Substitutions in a minibinder against a Competibacteraceae surface antigen domain

The target was a surface antigen domain-containing protein from a Candidatus Competibacteraceae bacterium.

Target sequence: MKMLSLSIFLSLAMSASWAQPPMFLKDGPIRYFNDDDMALFKQSLDDALEHQPDNEALDWRNEKTRSEGSVTPLNTTEQDGMRCRQVIINNTAKGLSRQSQFTFCRQDDGRWLFAQ

Starting binder sequence: PPPPPPRRRRREEEERRRLRDRLIEMINFLKFMRVMMDPSDPEYAGLYRIAKTIARALEAMLEELD

A model of the two together, with the target as the first chain:
Amino acid sequence: MKMLSLSIFLSLAMSASWAQPPMFLKDGPIRYFNDDDMALFKQSLDDALEHQPDNEALDWRNEKTRSEGSVTPLNTTEQDGMRCRQVIINNTAKGLSRQSQFTFCRQDDGRWLFAQ
Amino acid sequence: PPPPPPRRRRREEEERRRLRDRLIEMINFLKFMRVMMDPSDPEYAGLYRIAKTIARALEAMLEELD
């Protein structure tokens, strides 16, 4: 790649670094989660992926911070021998709410890893 | 003294806003990464601590920017 000028290159890189950031990265409730909120969220996600039926939400709440959320599995499929689940996550903190959707796939060792 | 020209002030405000947004996005990325890690898993213990430390540093920088 030839550089026409440093100014043009830097401008293009800055413009293209987050052409459209994913919604879950934009300012929202997770920024305000303290360590206890994060632990509750993670526990609920892991429990929902492993145990919750499709379309049944698992809720969590921290009464001290009033942060809360839910994890709802939507689809369970098989991809390359791995069981994969889509989940909808709703989180709320500091008057902000955010809904996100992710896919996790169960590994041979039983861990659920983010796929999409 | 008169305020700076609107174009230069606007550029500076846009640059500050973009920096603030990048810090927030990075904080949120690190927090979502922690959701995917098991803190008791020795393979992820170092990454878990590093992610927490970086997020706290970025939160401090965000407070200084605000």

All structures, and all judgments of whether binding rose, fell or held, were computed rather than measured.

Variant 1. Predicted effect on affinity, V35I/M37Q/D38E: none. In the binder's first helix, I35 kept valine's contacts with target M38 and F41, and added side-chain contact with K42. In the following loop, Q37 preserved a backbone hydrogen bond to target K42, while E38 reached target R111 but approached the like-charged D46. Small gains and losses may have cancelled. The starting design remained the template, the design to be built on and compared against.

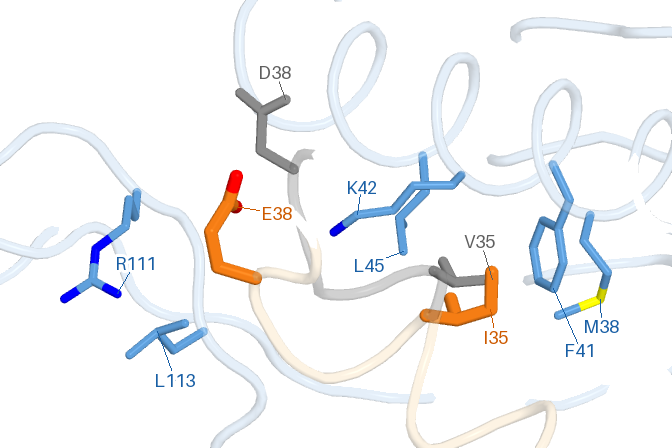
V35I and D38E near target M38, F41, K42 and R111, with old side chains gray, new ones orange and target residues blue. Dashes in these pictures mark polar contacts in a single prediction; the discussion ignores those that don't recur across predictions.

Variant 2. The E25I/N28Q/V35N variant was predicted to lose much of its affinity. No reliable complex was obtained. In the template, binder E25 hydrogen-bonded to target W18, N28 to the backbone of target L25 and K26, and V35 lay against target M38 and F41. Lost hydrogen bonds or a polar amide in a hydrophobic site could each have been responsible. The template was kept.

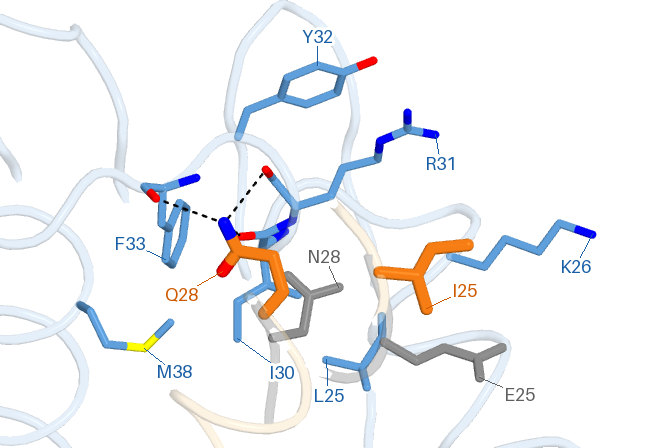
N28Q and E25I near target L25, K26, I30 and R31.

Variant 3. N28S/E59Q was likely, relative to the template, to be very detrimental to binding. The binder could not be placed with confidence. Its second-helix E59 had only grazed target R31, so suspicion fell on position 28, where serine may have been too short to reproduce asparagine's bonds to the target backbone. Both substitutions were dropped.

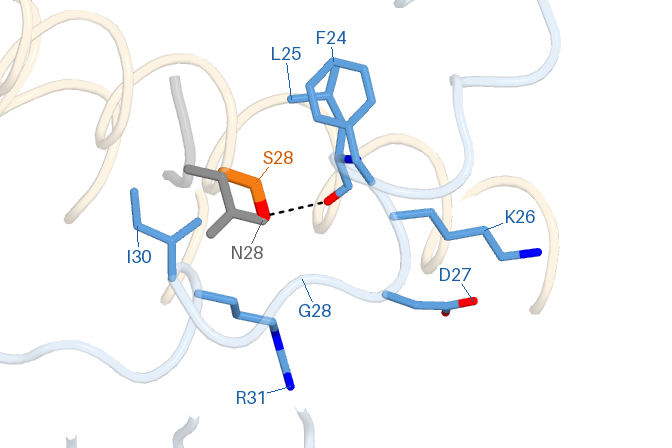
N28S near target L25, K26, D27 and I30.

Variant 4. The computed effect of F29L/M36L/K52I on binding was neutral. Binder L29 still touched target L25 and also met F9 and A13. L36, like methionine, rested against F104 and F114 on the target's strands. I52 gave up the second helix's salt bridge from that position to target D35, which was apparently dispensable or compensated for. The template did not change.

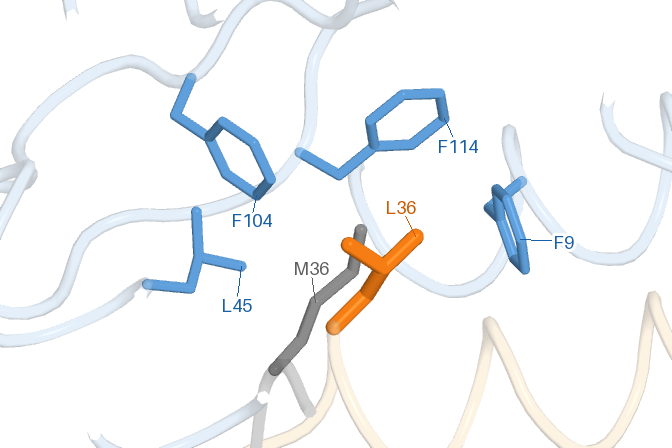
M36L near target L45, F104 and F114.

Variant 5. What Y44Q/I54Q did to modelled binding was strengthen it. Both positions lay in the binder's second helix. Y44 had hydrogen-bonded to target R111, whereas Q44 only brushed it, and position 54 had no consistent target contact before or after. The contacts did not explain the gain. This variant became the template.

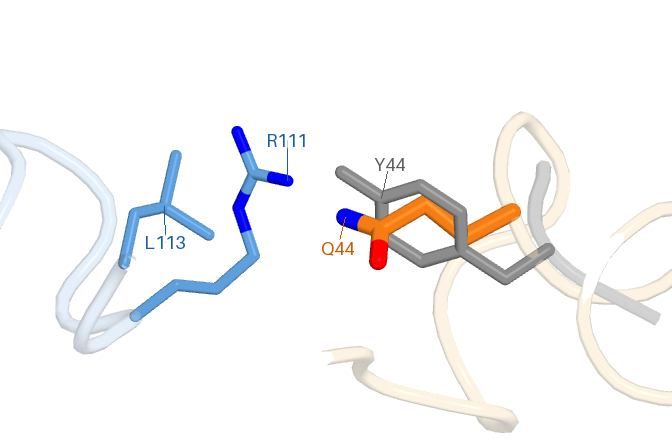
Y44Q near target R111 and L113.

Variant 6. Predicted effect on affinity, R20W/D41S: detrimental. W20 removed a positive charge from near target R31 but made no lasting contact of its own. In the binder's loop, D41 had formed a salt bridge with target R111, which the short, neutral serine hardly reached. Losing that bridge was the more plausible cause. Neither substitution was retained.

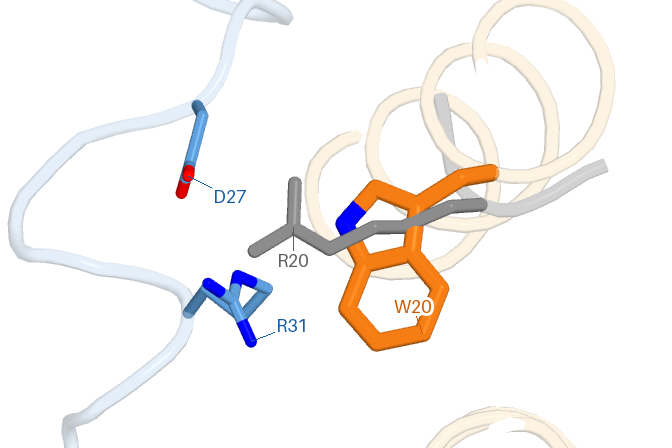
R20W near target D27 and R31.

Variant 7. The R22V/F32Q/M36L variant was predicted to gain affinity. Binder position 22 stayed clear of the target. Q32 kept phenylalanine's contacts with target I30 and F102 but not F24 and F41, and L36 retained those with F102, F104 and F114. The pose shifted, and binder N28 left target L25 to hydrogen-bond with D27 and touch G28 and R31. Removing the bulky ring may have let the helix settle differently, though no single substitution could be credited. All three entered the template.

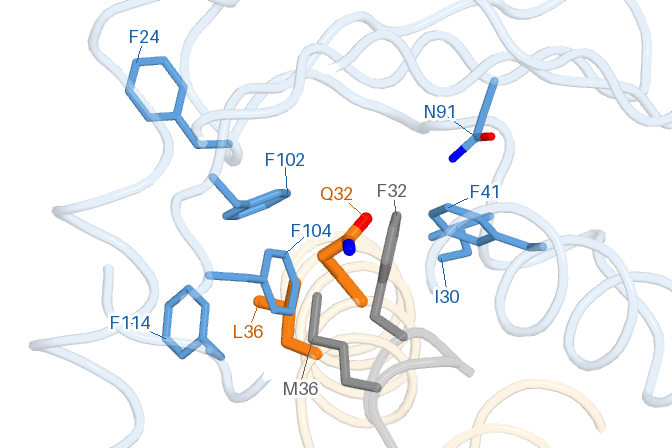
F32Q and M36L near target I30, F102, F104 and F114.

Variant 8. E25K/M26E/K31Q was expected to be highly detrimental to binding. It yielded no dependable pose. Binder E25 had made only glancing contacts and M26 no steady ones, but K31 had hydrogen-bonded to the backbone of target I30, R31 and F33 while lying against M38. Lysine's long chain and ammonium tip suit a cluster of backbone carbonyls, and glutamine probably could not replace them. The template stood.

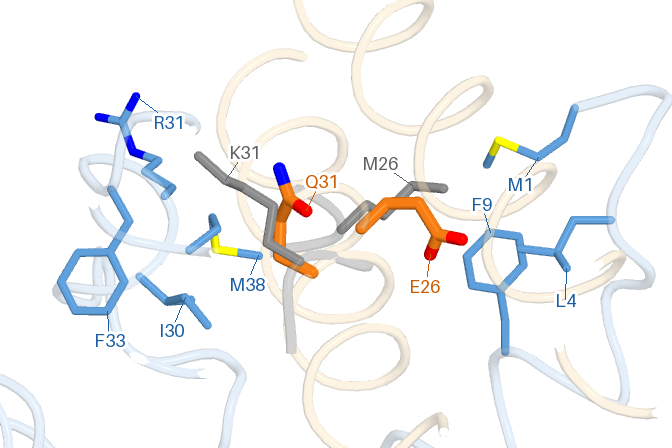
K31Q and M26E, laid onto the template's pose, with target I30, R31, F33 and M38.

Variant 9. The computed effect of L36Q/M37I/S40T on binding was strongly detrimental. No trustworthy complex emerged. Binder L36 had sat among target F102, F104 and F114, M37 had touched F114, and the backbone of S40 had bonded to target R111. A polar amide would suit the aromatic patch poorly, although the two β-branched residues might also have distorted the binder's loop. None was carried forward.

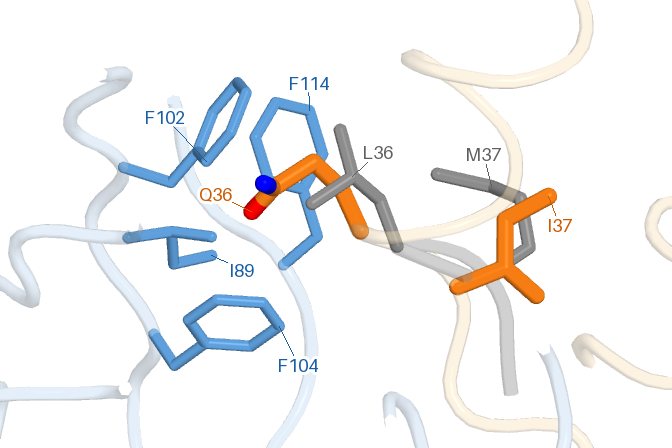
L36Q and M37I, laid onto the template's pose, with target F102, F104 and F114.

Variant 10. What I24W/I27M/K31N did to predicted binding was weaken it severely. The binding mode became uncertain. Both binder isoleucines had leaned against target R31, and I24 against D27 too, so tryptophan may have crowded that surface. Asparagine was also probably too short for K31's backbone bonds, consistent with variant 8. The template was unchanged.

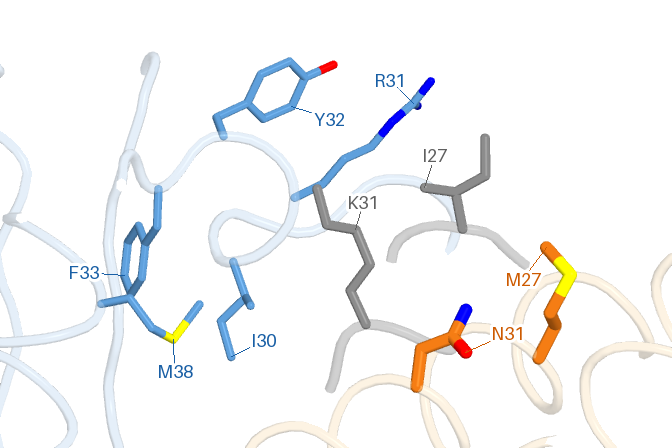
K31N and I27M near target I30, R31, F33 and M38.

Variant 11. Predicted effect on affinity, N28R/L36E/R56V: strongly detrimental. The model gave no convincing placement. Binder R56 had no regular target contact in this template. However, R28 replaced a compact hydrogen-bonding residue with a long cation beside target R31, and E36 put a charge where leucine had met the target's phenylalanines. Either could have disrupted the interface, and the variant was set aside.

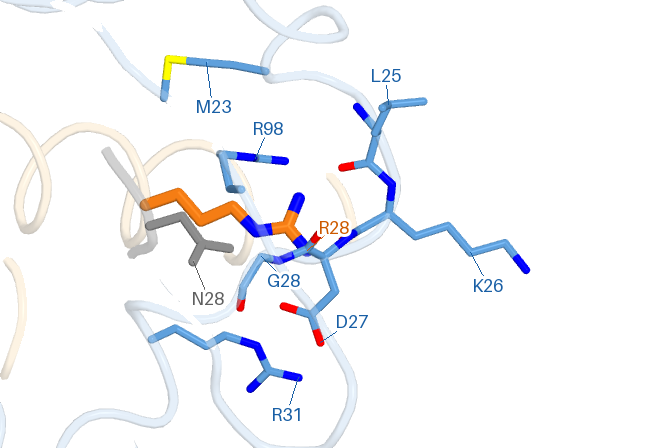
N28R, laid onto the template's pose, with target D27, G28, R31 and R98.

Variant 12. The E25G/N28D variant was predicted to lose affinity. Binder D28 stayed against target G28 and I30, bonded to the backbone of I30 and R31, and exchanged the hydrogen bond to D27 for a salt bridge with R98. G25, like glutamate, made only slight contact, but glycine may have destabilized the helix. Binder R34 also lost its salt bridge to target D35. The template was retained.

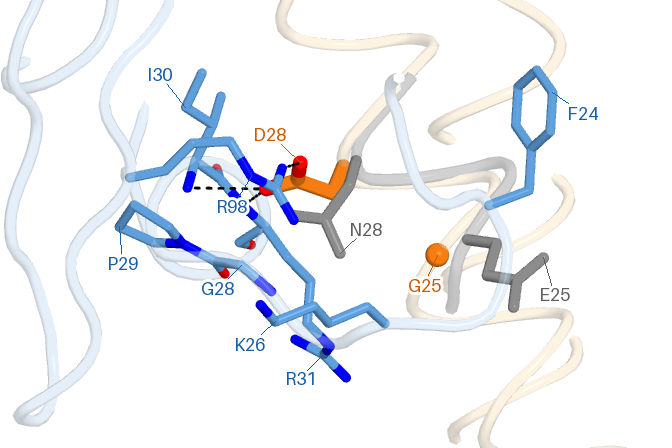
N28D and E25G near target G28, I30, R31 and R98.

Variant 13. N28D/D41E was likely, relative to the template, to be very detrimental to binding. No pose was well supported. Binder N28 had hydrogen-bonded to target D27, and D41 had paired with target R111 while touching L113. Aspartate might have been repelled by D27, or the longer glutamate might have fitted poorly, but the old contacts could not settle this. Neither was adopted.

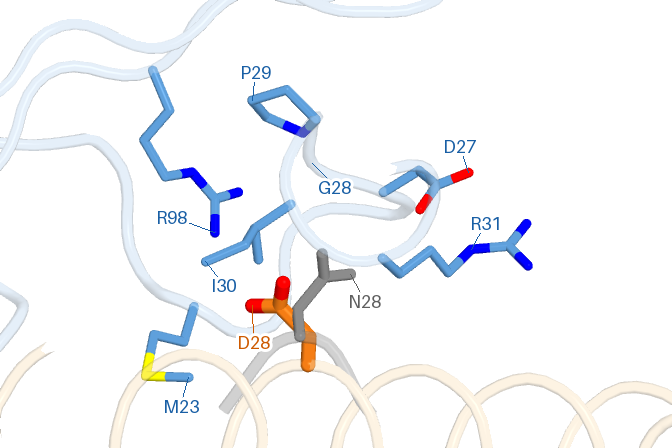
N28D, laid onto the template's pose, with target D27, G28, R31 and R98.

Variant 14. The computed effect of F29A/L36M/Q54L on binding was detrimental. Binder M36 touched target F102, F104 and F114 just as leucine had, Q32 gained contact with target F41, and positions 29 and 54 remained off the interface. The contacts offered no clear reason for the loss, which might have arisen in the binder's own packing. The template was kept.

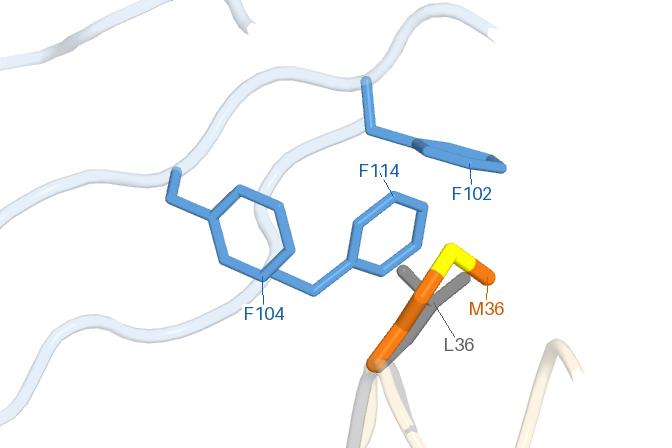
L36M near target F102, F104 and F114.

Variant 15. What P4F/I24K/M37L did to modelled binding was strengthen it. Binder position 4 stayed away from the target, and L37 touched target F114 more lightly than methionine had. K24 kept isoleucine's contacts with target D27 and R31, bringing a charge complementary to the first but like the second. Elsewhere, binder E25 gained a salt bridge with target R98, Q32 hydrogen-bonded to S100, and N28 traded its bond to D27 for one to the I30 backbone. These rearrangements may have supplied the gain. The variant became the template.

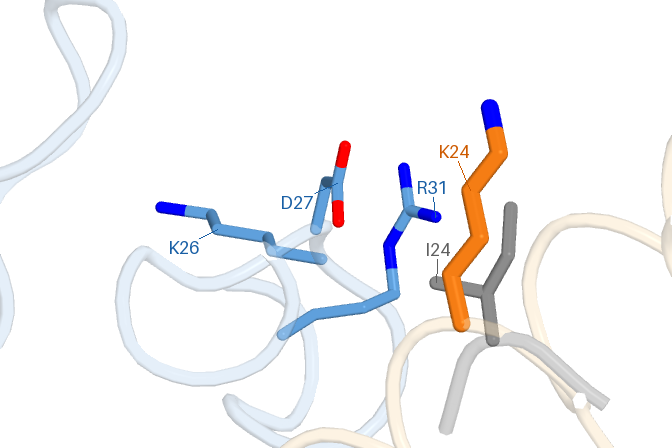
I24K near target K26, D27 and R31.

Variant 16. Predicted effect on affinity, M26A/N28D/D41E: none. Binder position 26 remained off the interface. D28 kept asparagine's bonds to the backbone of target I30 and R31 and added a salt bridge with R98. E41 preserved the pairing with target R111, which binder D38 joined as S40 lost its backbone bond there. The contrast with variant 13 suggested that N28D/D41E depended on its surroundings, perhaps because N28 no longer bonded to target D27 in this template. The template stayed as it was.

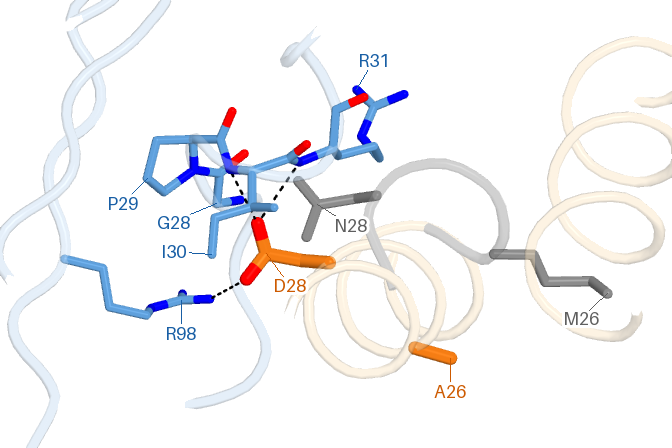
N28D and M26A near target G28, I30, R31 and R98.

The best design was variant 15, which carried P4F/R22V/I24K/F32Q/M36L/M37L/Y44Q/I54Q. It was predicted to bind far better than the start, with a confidently modelled interface.

Final binder sequence: PPPFPPRRRRREEEERRRLRDVLKEMINFLKQMRVLLDPSDPEQAGLYRIAKTQARALEAMLEELD

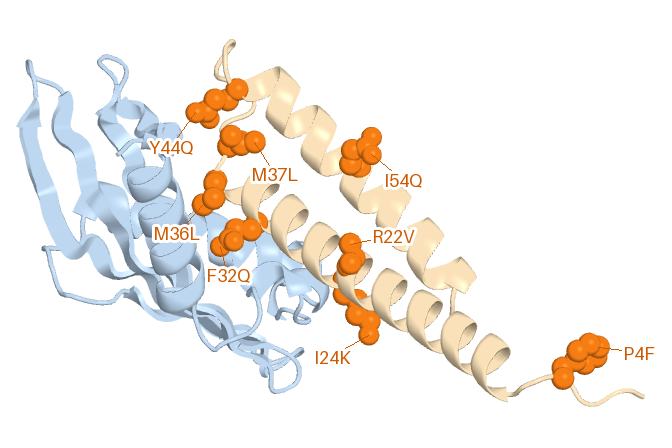
The final complex, with the target pale blue, the binder pale orange and side chains that differ from the start as orange spheres.

The predictions favored a first helix that combined hydrogen bonds to the target backbone with hydrophobic contact. They favored lysine at binder position 31, reaching the backbone of target I30, R31 and F33, and asparagine at 28, with aspartate tolerated in only one setting. Position 36 suited leucine or methionine against target F102, F104 and F114, and position 35 valine or isoleucine against target M38 and F41. Around this core, the best design used Q32 to reach target S100, E25 to pair with target R98, and an acidic residue at loop position 41 to pair with target R111.

The predictions disfavored variants with shorter, neutral residues at binder position 31, serine, glutamine or arginine at 28, polar or charged side chains at 35 or 36, glycine at 25, or no acid at 41. Because every variant combined substitutions, these preferences remained inferences about the individual positions.